# Fitting a helical minibinder to an isochorismatase-like protein

The surface this binder covers is a helical patch of small, mostly nonpolar residues, bordered by loops that carry charged and polar side chains. It belongs to our target, a bacterial isochorismatase-like domain-containing protein. Every structure and every verdict on binding here comes from computation, and none from measurement.

Target sequence: MRDMRNIWRGAAAAAGALIIAFAASSAATDILNDWDTVKPPPKPELKAVTLEPSTTALLILDMMKQNCGARPRCVATVPNVKRLHDAARAAGAMVWYSFVGAGQPTPADMVDQGFAAHEGEWSRTGGPDKFLGSNLEEKLKARGIKTTVVCGTSFQGVGIGTGSGLAQRGYKVIIPIDCLSSEDPYMEQYAAWHLFKGGPAVVTSNTTLTRSAMVKF

Starting binder, 88 residues: GKGPIPGPALIELAELEAELQRVFAKMNKEYQPFKAKAAAIARRAAAQGGVDESVRQDQDRVRQAHAKKRDPLMDRALAIQRRQEELT

This is the structural model for those sequences.
């Protein structure tokens, strides 16, 4: 039995969908109109990585006491960074450090002396892009580095700034998410998303998300 | 890490985690006034066109005062984390 009332019910549903689509189109350009309805992206899949030590550098960014030690989420990453540091040193991989400029920090100021910088392995620079005003590019080129592992704080500052800079220069960028931190987990979430998916293709195609326990040298 | 975690170790791990969270909460609470002081000093430096010796001395004073409160808490947090690693 074909009922004409069933045809009308279907038409009403289509009209409702059209009204919703039109309203969304008229408001699409202002993120504050959509702010409370934006859902976080899906949790990323992490990949185990095996790295060639002779062409890999571990970067430990801004993890001195006066920065990292003030940030409980950064202190929480210290055992994971130490694990990667000890593995990198044992395998003969490069280790490099950045320090913020304020207060003239030195290796004695590292949050944990178990992974303090050695002479010639660090630069003091204040910005999130650690290529600017540092010896990083010189050190990476001198050692024929192709792959970098980025650790430190903040995830949205040095993680994005230096991670993007590395990716744009053609380095593979390994992001162990338990070795990068922000003062707020929302910032960690959007920084990770930017680097692996939401950012420009030159960044995301060179970035791999992992965990410290999933990295082998 | 060793094999399965024994029951008494699971109790200790839970107690350590609770203490670690209290240490982190205290670190965050005690940091806030030093963060505010550092921001005020930075605004003063910007208003006068840069960092002079007076600004540098004030930055150092705030940093040292914060370190006196922070360092024992950080040492305790790191010690708790080392013990948690021993138990897993």
């Amino acid at each position: 039995m074909r009922d004409m009332r069933n045809i009308w019910r279907g038409a009403a549903a289509a009209a409702g969908a059209l009204i919703i689509a039109f309203a969304a189109s008229s408001a699409a350009t202002d993120i504050l109109n959509d702010w409370d309805t934006v859902k976080p992206p899906p949790k990323p899949e992490l990949k185990a990585v095996t790295l060639e030590p002779s062409t890999t550098a571990l970067l430990i960014l801004d993890m001195m006491k006066q920065n990292c030690g003030a940030r409980p989420r950064c202190v929480a990453t210290v055992p994971n960074v130490k694990r990667l540091h000890d593995a990198a040193r044992a395998a003969g991989a490069m280790v490099w450090y950045s320090f913020v400029g304020a207060g003239q920090p030195t290796p004695a100021d590292m949050v944990d002396q178990g992974f303090a910088a050695h002479e010639g392995e660090w630069s003091r620079t204040g910005g999130p892009d650690k290529f600017l005003g540092s010896n990083l590019e010189e050190k990476l080129k001198a050692r024929g580095i192709k792959t970098t592992v980025v650790c430190g704080t903040s995830f949205q500052g040095v993680g994005i700034g230096t991670g993007s800079g590395l990716a744009q220069r053609g380095y593979k960028v390994i992001i162990p998410i338990d070795c990068l931190s922000s003062e707020d987990p929302y910032m960690e979430q959007y920084a990770a998303w930017h680097l692996f998916k939401g950012g420009p293709a030159v960044v995301t195609s060179n970035t791999t998300l992992t965990r410290s326990a999933m990295v082998k040298f | 890490g060793k094999g399965p975690i024994p029951g008494p170790a699971l109790i200790e791990l839970a107690e350590l985690e609770a203490e670690l969270q209290r240490v982190f909460a205290k670190m965050n609470k005690e940091y806030q006034p030093f963060k505010a002081k550092a921001a005020a000093i930075a605004r003063r430096a910007a208003a006068q066109g840069g960092v002079d010796e007076s600004v540098r001395q004030d930055q150092d004073r705030v940093r040292q005062a914060h370190a006196k409160k922070r360092d024992p808490l950080m040492d305790r947090a790191l010690a708790i984390q080392r013990r948690q690693e021993e138990l897993t």

From binder helix 1, F24 rests on target P72, V75 and A76, Y31 meets target A70, and K35 forms a salt bridge with target E183. Along helix 2, binder R63, H66, R70 and M74 cover the target's K65 to A70 stretch, while binder L78, Q81 and E85 follow the target from V75 to R83.

Each trial mutates the template, meaning the best design so far, and is compared with it.

## Helix 2 and the nonpolar patch

Trial 1. What do R63T, D71L and Q81I do to the binder's affinity?

Prediction: They lower it. In the template, R63 lies against target Q66, D71 grazes target K65, and Q81 touches target P79 while hydrogen bonding to the backbone of V75. Threonine lacks arginine's reach, leucine removes a negative charge near a lysine, and isoleucine cannot make that hydrogen bond. The variant cannot be placed reliably on the target, so these explanations are inferences from the old contacts.

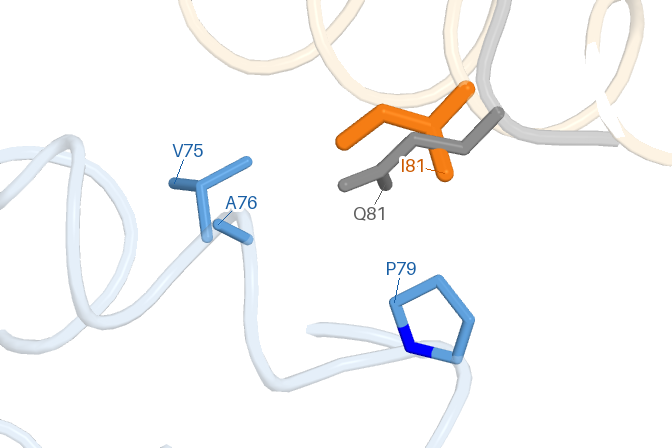
Binder Q81I beside target V75, A76 and P79, with the old side chain gray, the new one orange and target residues blue. These views use one predicted model apiece and draw its polar contacts as dashes; a bond that most other predictions lack is treated as absent in the text.

Trial 2. How would F24M, Y31L and L78W change engagement with the target?

Prediction: They weaken it. The binder gives up aromatic rings over target P72 and A70, and takes on a bulky tryptophan where leucine meets target V78. Lost flat surface and crowding are both plausible, but no dependable complex emerges to distinguish them.

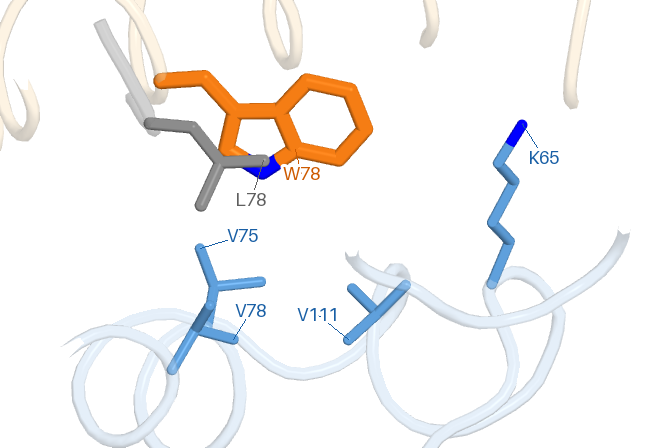
Binder L78W, overlaid on the template's pose, near target K65, V75, V78 and V111.

Trial 3. Do D60S and Q81S give the target a stronger partner than the template?

Prediction: No, a weaker one. Binder D60 only brushes target G103, whereas Q81 reaches target V75 and P79. Serine is probably too short to do glutamine's job, though the paired change and an uncertain binding mode leave the blame open.

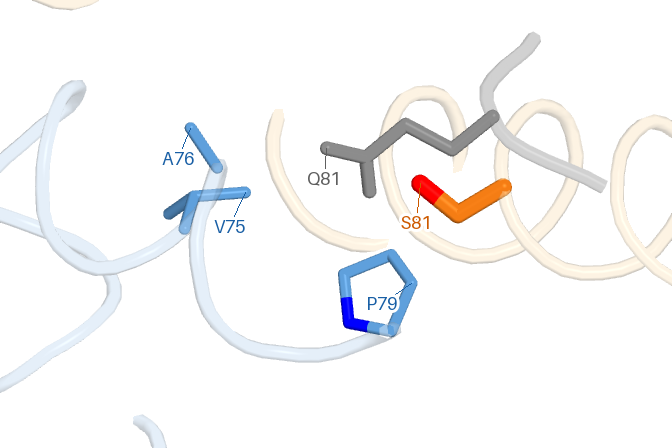
Binder Q81S with target V75, A76 and P79.

Trial 4. Is it fair to say that the variant with R70H and E85Y outperforms the template?

Prediction: No, it underperforms. Binder R70 stretches along target K65 and G69 and hydrogen bonds to the K65 backbone, while binder E85 pairs with target R83. Histidine is shorter and stiffer than arginine, and tyrosine has no charge for a salt bridge. Where either would settle is unresolved.

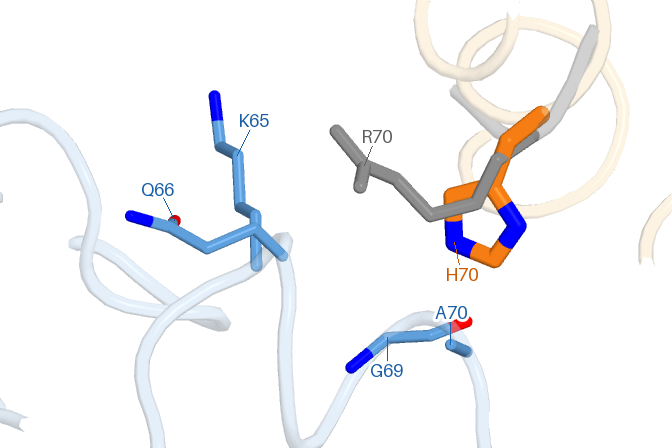
Binder R70H, overlaid on the template's pose, with target K65, Q66, G69 and A70.

## Helix 1 over the target's P72

Trial 5. Do F24I, M27Y and R63M reduce binding?

Prediction: Yes, they reduce it. A branched isoleucine replaces the ring over target P72, V75 and A76. Nearby, binder M27, which skims target G69, P72 and V75, becomes a larger tyrosine, and the side chain facing target Q66 loses its polar tip. The fit around P72 may suffer, but there is no trustworthy structure to confirm it.

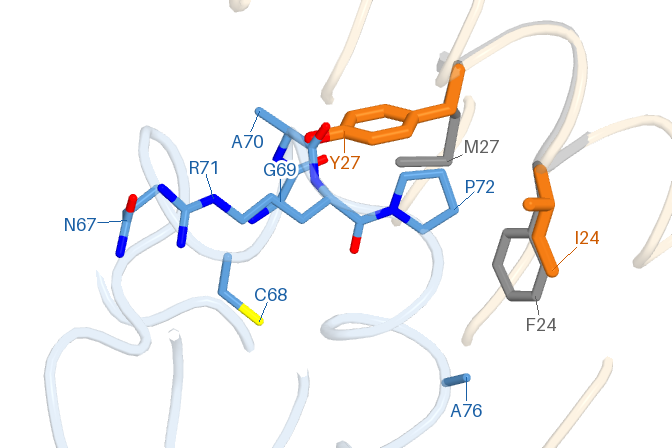
Binder M27Y and F24I, overlaid on the template's pose, beside target N67 through P72 and A76.

Trial 6. What do F24Y and D60E do to affinity?

Prediction: They lower it. Both mutations look conservative, yet the binder's placement becomes uncertain. Tyrosine brings a hydroxyl to the nonpolar target P72, V75 and A76, and burying a hydroxyl without a partner is costly. The longer acid near target G103 could also contribute.

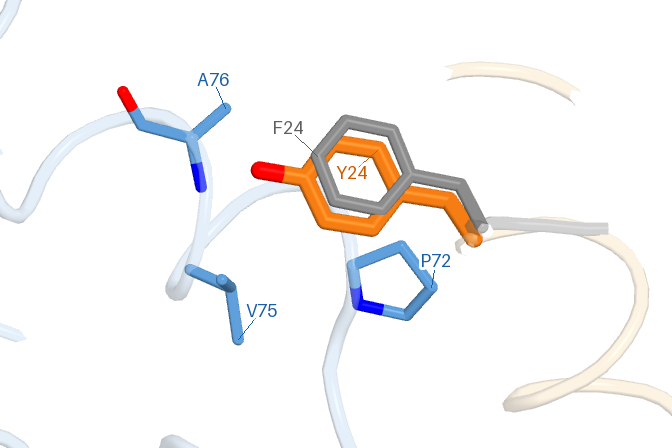
Binder F24Y, overlaid on the template's pose, with target P72, V75 and A76.

## The long polar side chains of helix 2

Trial 7. How would R70K, Q81I and E85A change engagement?

Prediction: They weaken it. In the template, these positions hydrogen bond to the target backbone at K65 and V75 and form the salt bridge to target R83. Lysine keeps the positive charge, but the other replacements are nonpolar. Disturbing these links together may be why no clear docking arrangement appears.

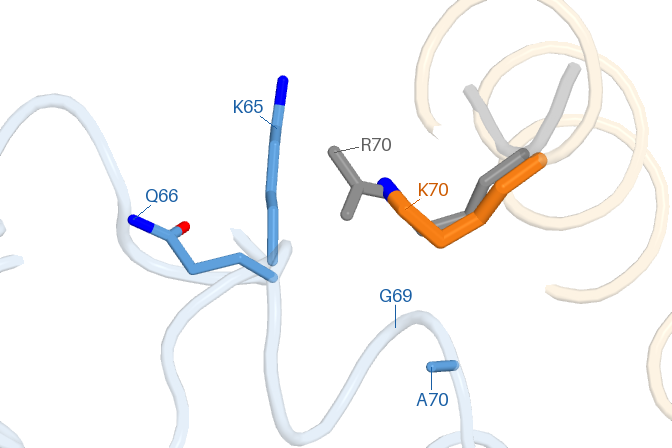
Binder R70K beside target K65, Q66, G69 and A70.

Trial 8. Do R70K and L78G make the binder a stronger partner?

Prediction: No, a weaker one. Lysine lacks the broad, flat tip that arginine offers near target K65 and G69. Glycine removes the side chain touching target V78 and tends to loosen a helix. The new contacts cannot be read with confidence, and R70K again has company, so its own effect is unknown.

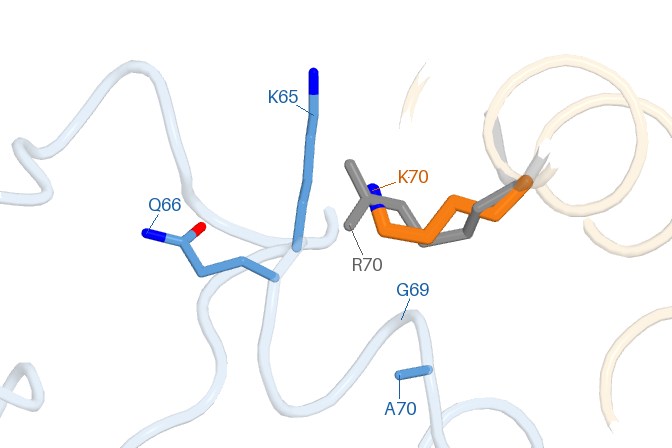
Binder R70K, overlaid on the template's pose, near target K65, Q66, G69 and A70.

Trial 9. Can we say that the variant with R63Y and Q81S outperforms the template?

Prediction: No, it falls short. A rigid ring replaces the flexible arginine at target Q66, and serine shortens the side chain facing target V75 and P79. As in trial 3, Q81S accompanies a poorly defined complex, which suggests that size matters there without proving it. The starting design remains the template.

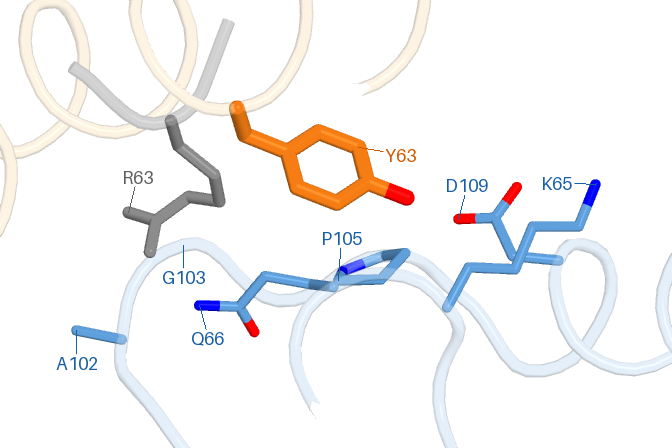
Binder R63Y among target K65, Q66, A102, G103, P105 and D109.

## The flank of helix 1

Trial 10. Do N28E and A38M reduce binding?

Prediction: No, they increase it greatly. Binder position 28 only grazes target P72 before and after, and position 38 has no lasting target contact in either form, so direct contacts do not explain the gain.

The changes appear elsewhere. Binder M27 now settles against target P72, and Y31 both leans on and hydrogen bonds to target E183. On helix 2, R63 leaves target Q66, H66 leaves target A70, and R70 loses its hydrogen bond to the target backbone. Perhaps the binder reseats itself in favor of helix 1, though neither mutation can be credited alone. Both are carried forward in the new template.

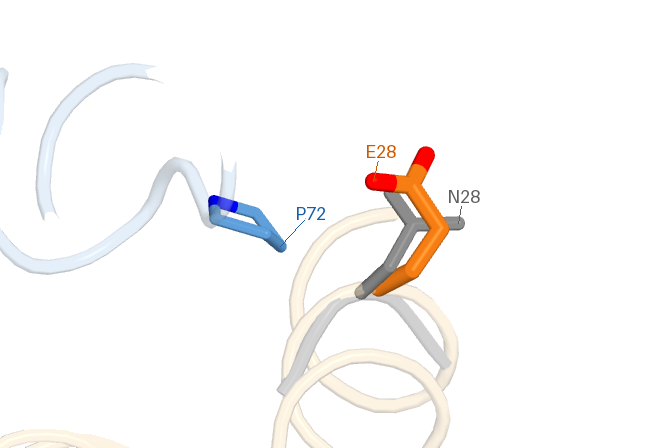
Binder N28E next to target P72.

## Both helices around the target's G69 and V75

Trial 11. What do R70V and L78K do to affinity?

Prediction: They lower it sharply. In this template, R70 runs along target K65, G69 and A70, and L78 sits against target V75 and V78. Valine is short and a poor helix former, while lysine brings a charge to a greasy surface. Either could explain why the variant finds no convincing seat.

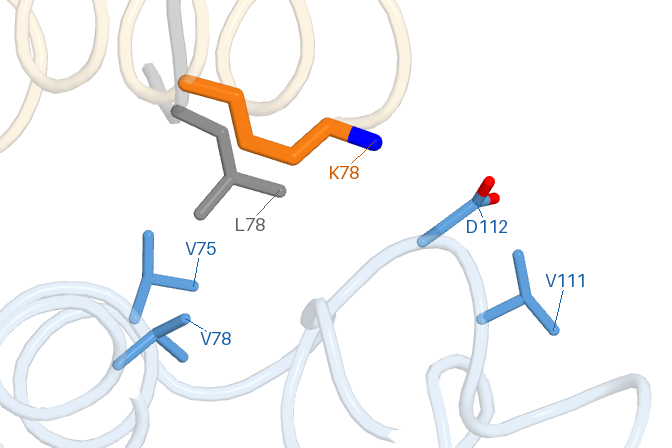
Binder L78K with target V75, V78, V111 and D112.

Trial 12. How would M27V, D71S and A77I change engagement?

Prediction: They weaken it greatly. Binder M27 rests on target P72, whereas D71 and A77 make only glancing contact with target K65 and V75, respectively. Valine may fall short of the proline, and isoleucine may crowd V75, but the modelled complex is too uncertain to tell.

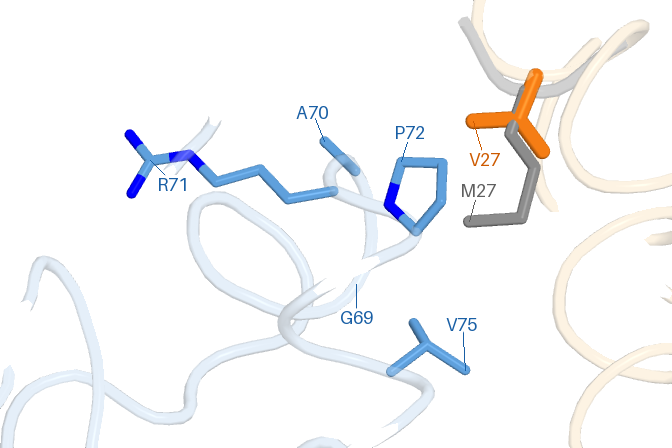
Binder M27V, overlaid on the template's pose, with target G69, A70, R71, P72 and V75.

Trial 13. Do M27V and D71S, with A77 left alone, give the target a stronger partner?

Prediction: No, a far weaker one. A77I is therefore not needed for a large loss. Shortening the methionine on target P72 is the natural suspect, although removing the aspartate's charge near target K65 may matter too. The placement is again unreliable, and the template stays.

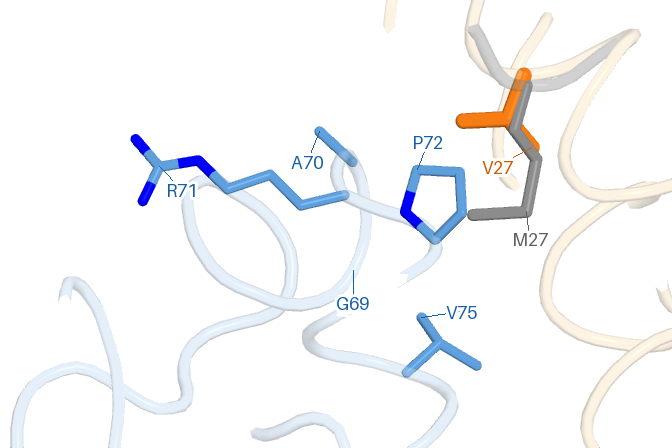
Binder M27V, superimposed on the template's pose, facing target G69 through P72 and V75.

Trial 14. Is it fair to say that the variant with F24V and R70M outperforms the template?

Prediction: No, it underperforms by a wide margin. Valine offers much less surface than phenylalanine to target P72, V75 and A76. Methionine keeps some of arginine's length for target K65, G69 and A70, but none of its charge. With no settled structure to inspect, we can only infer that being nonpolar is not enough at one or both positions.

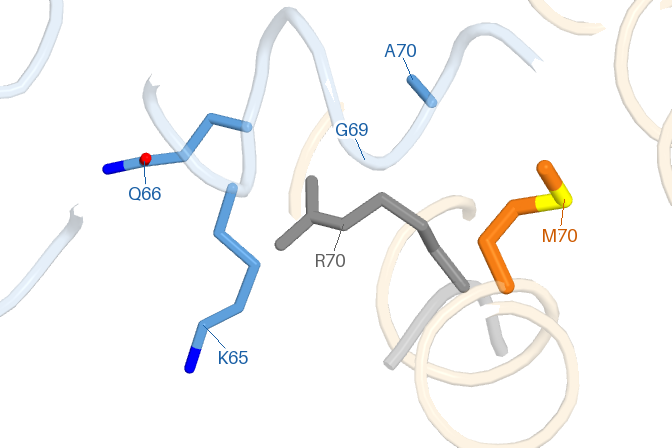
Binder R70M beside target K65, Q66, G69 and A70.

Trial 15. Do G1S, M74L and Q81F reduce binding?

Prediction: No, they increase it. Binder L74 keeps methionine's contacts with target K65 and G69 and adds target V75 and V111. Binder F81 gives up the backbone hydrogen bond but still covers target V75 and P79, now with a ring. Position 1, in a loop, has no steady contact either way.

Elsewhere, binder M27 gains target V75, L78 loses target V78, and E85 loses both target P79 and its salt bridge to R83. Closer nonpolar packing around V75 plausibly outweighs these losses, though no mutation is tested alone. All three are carried forward.

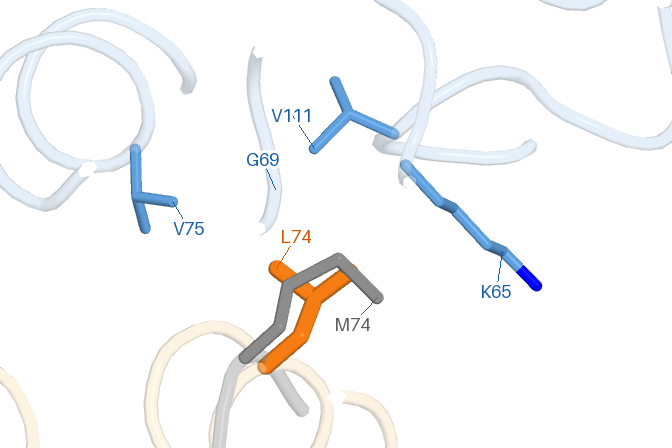
Binder M74L with target K65, G69, V75 and V111.

## The whole interface

The best design overall comes from trial 15. It carries G1S, N28E, A38M, M74L and Q81F, has a confidently modelled interface, and is predicted to bind far better than the start.

Final sequence: SKGPIPGPALIELAELEAELQRVFAKMEKEYQPFKAKMAAIARRAAAQGGVDESVRQDQDRVRQAHAKKRDPLLDRALAIFRRQEELT

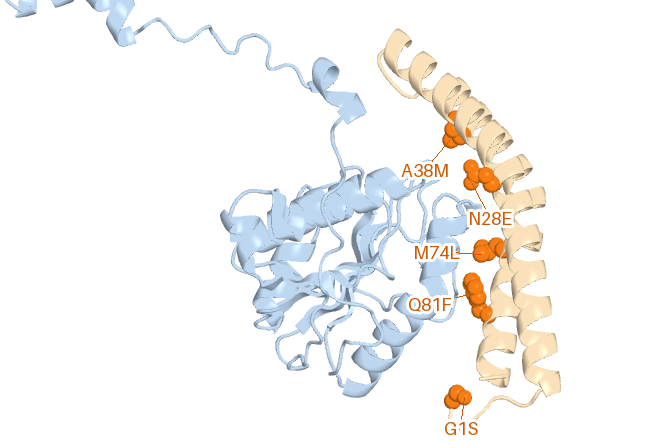
The final complex, with the target pale blue, the binder pale orange and side chains that differ from the start as orange spheres.

So what does this target want? The predictions favor a nonpolar collar around its V75. Binder F24 and M27 cover that valine and target P72, L74 reaches from it to target K65, G69 and V111, and F81 spans it and target P79. Size and shape seem to count at binder position 81, since the variant with phenylalanine gains while those with serine or isoleucine lose.

At the rim, the predictions favor long or aromatic side chains with polar ends. Binder Y31 hydrogen bonds to target R71 and E183, K35 pairs with target E183, R63 hydrogen bonds to target Q66 in the final model, and R70 lies along target K65, G69 and A70. Binder E28 and M38 are favored as a pair despite making little direct contact.

The predictions disfavor variants that shrink or add a hydroxyl to binder F24, replace M27, Y31, R63 or R70, or put glycine, lysine or tryptophan at position 78. Every trial combines mutations, so these preferences are firmer for the combinations than for any single residue.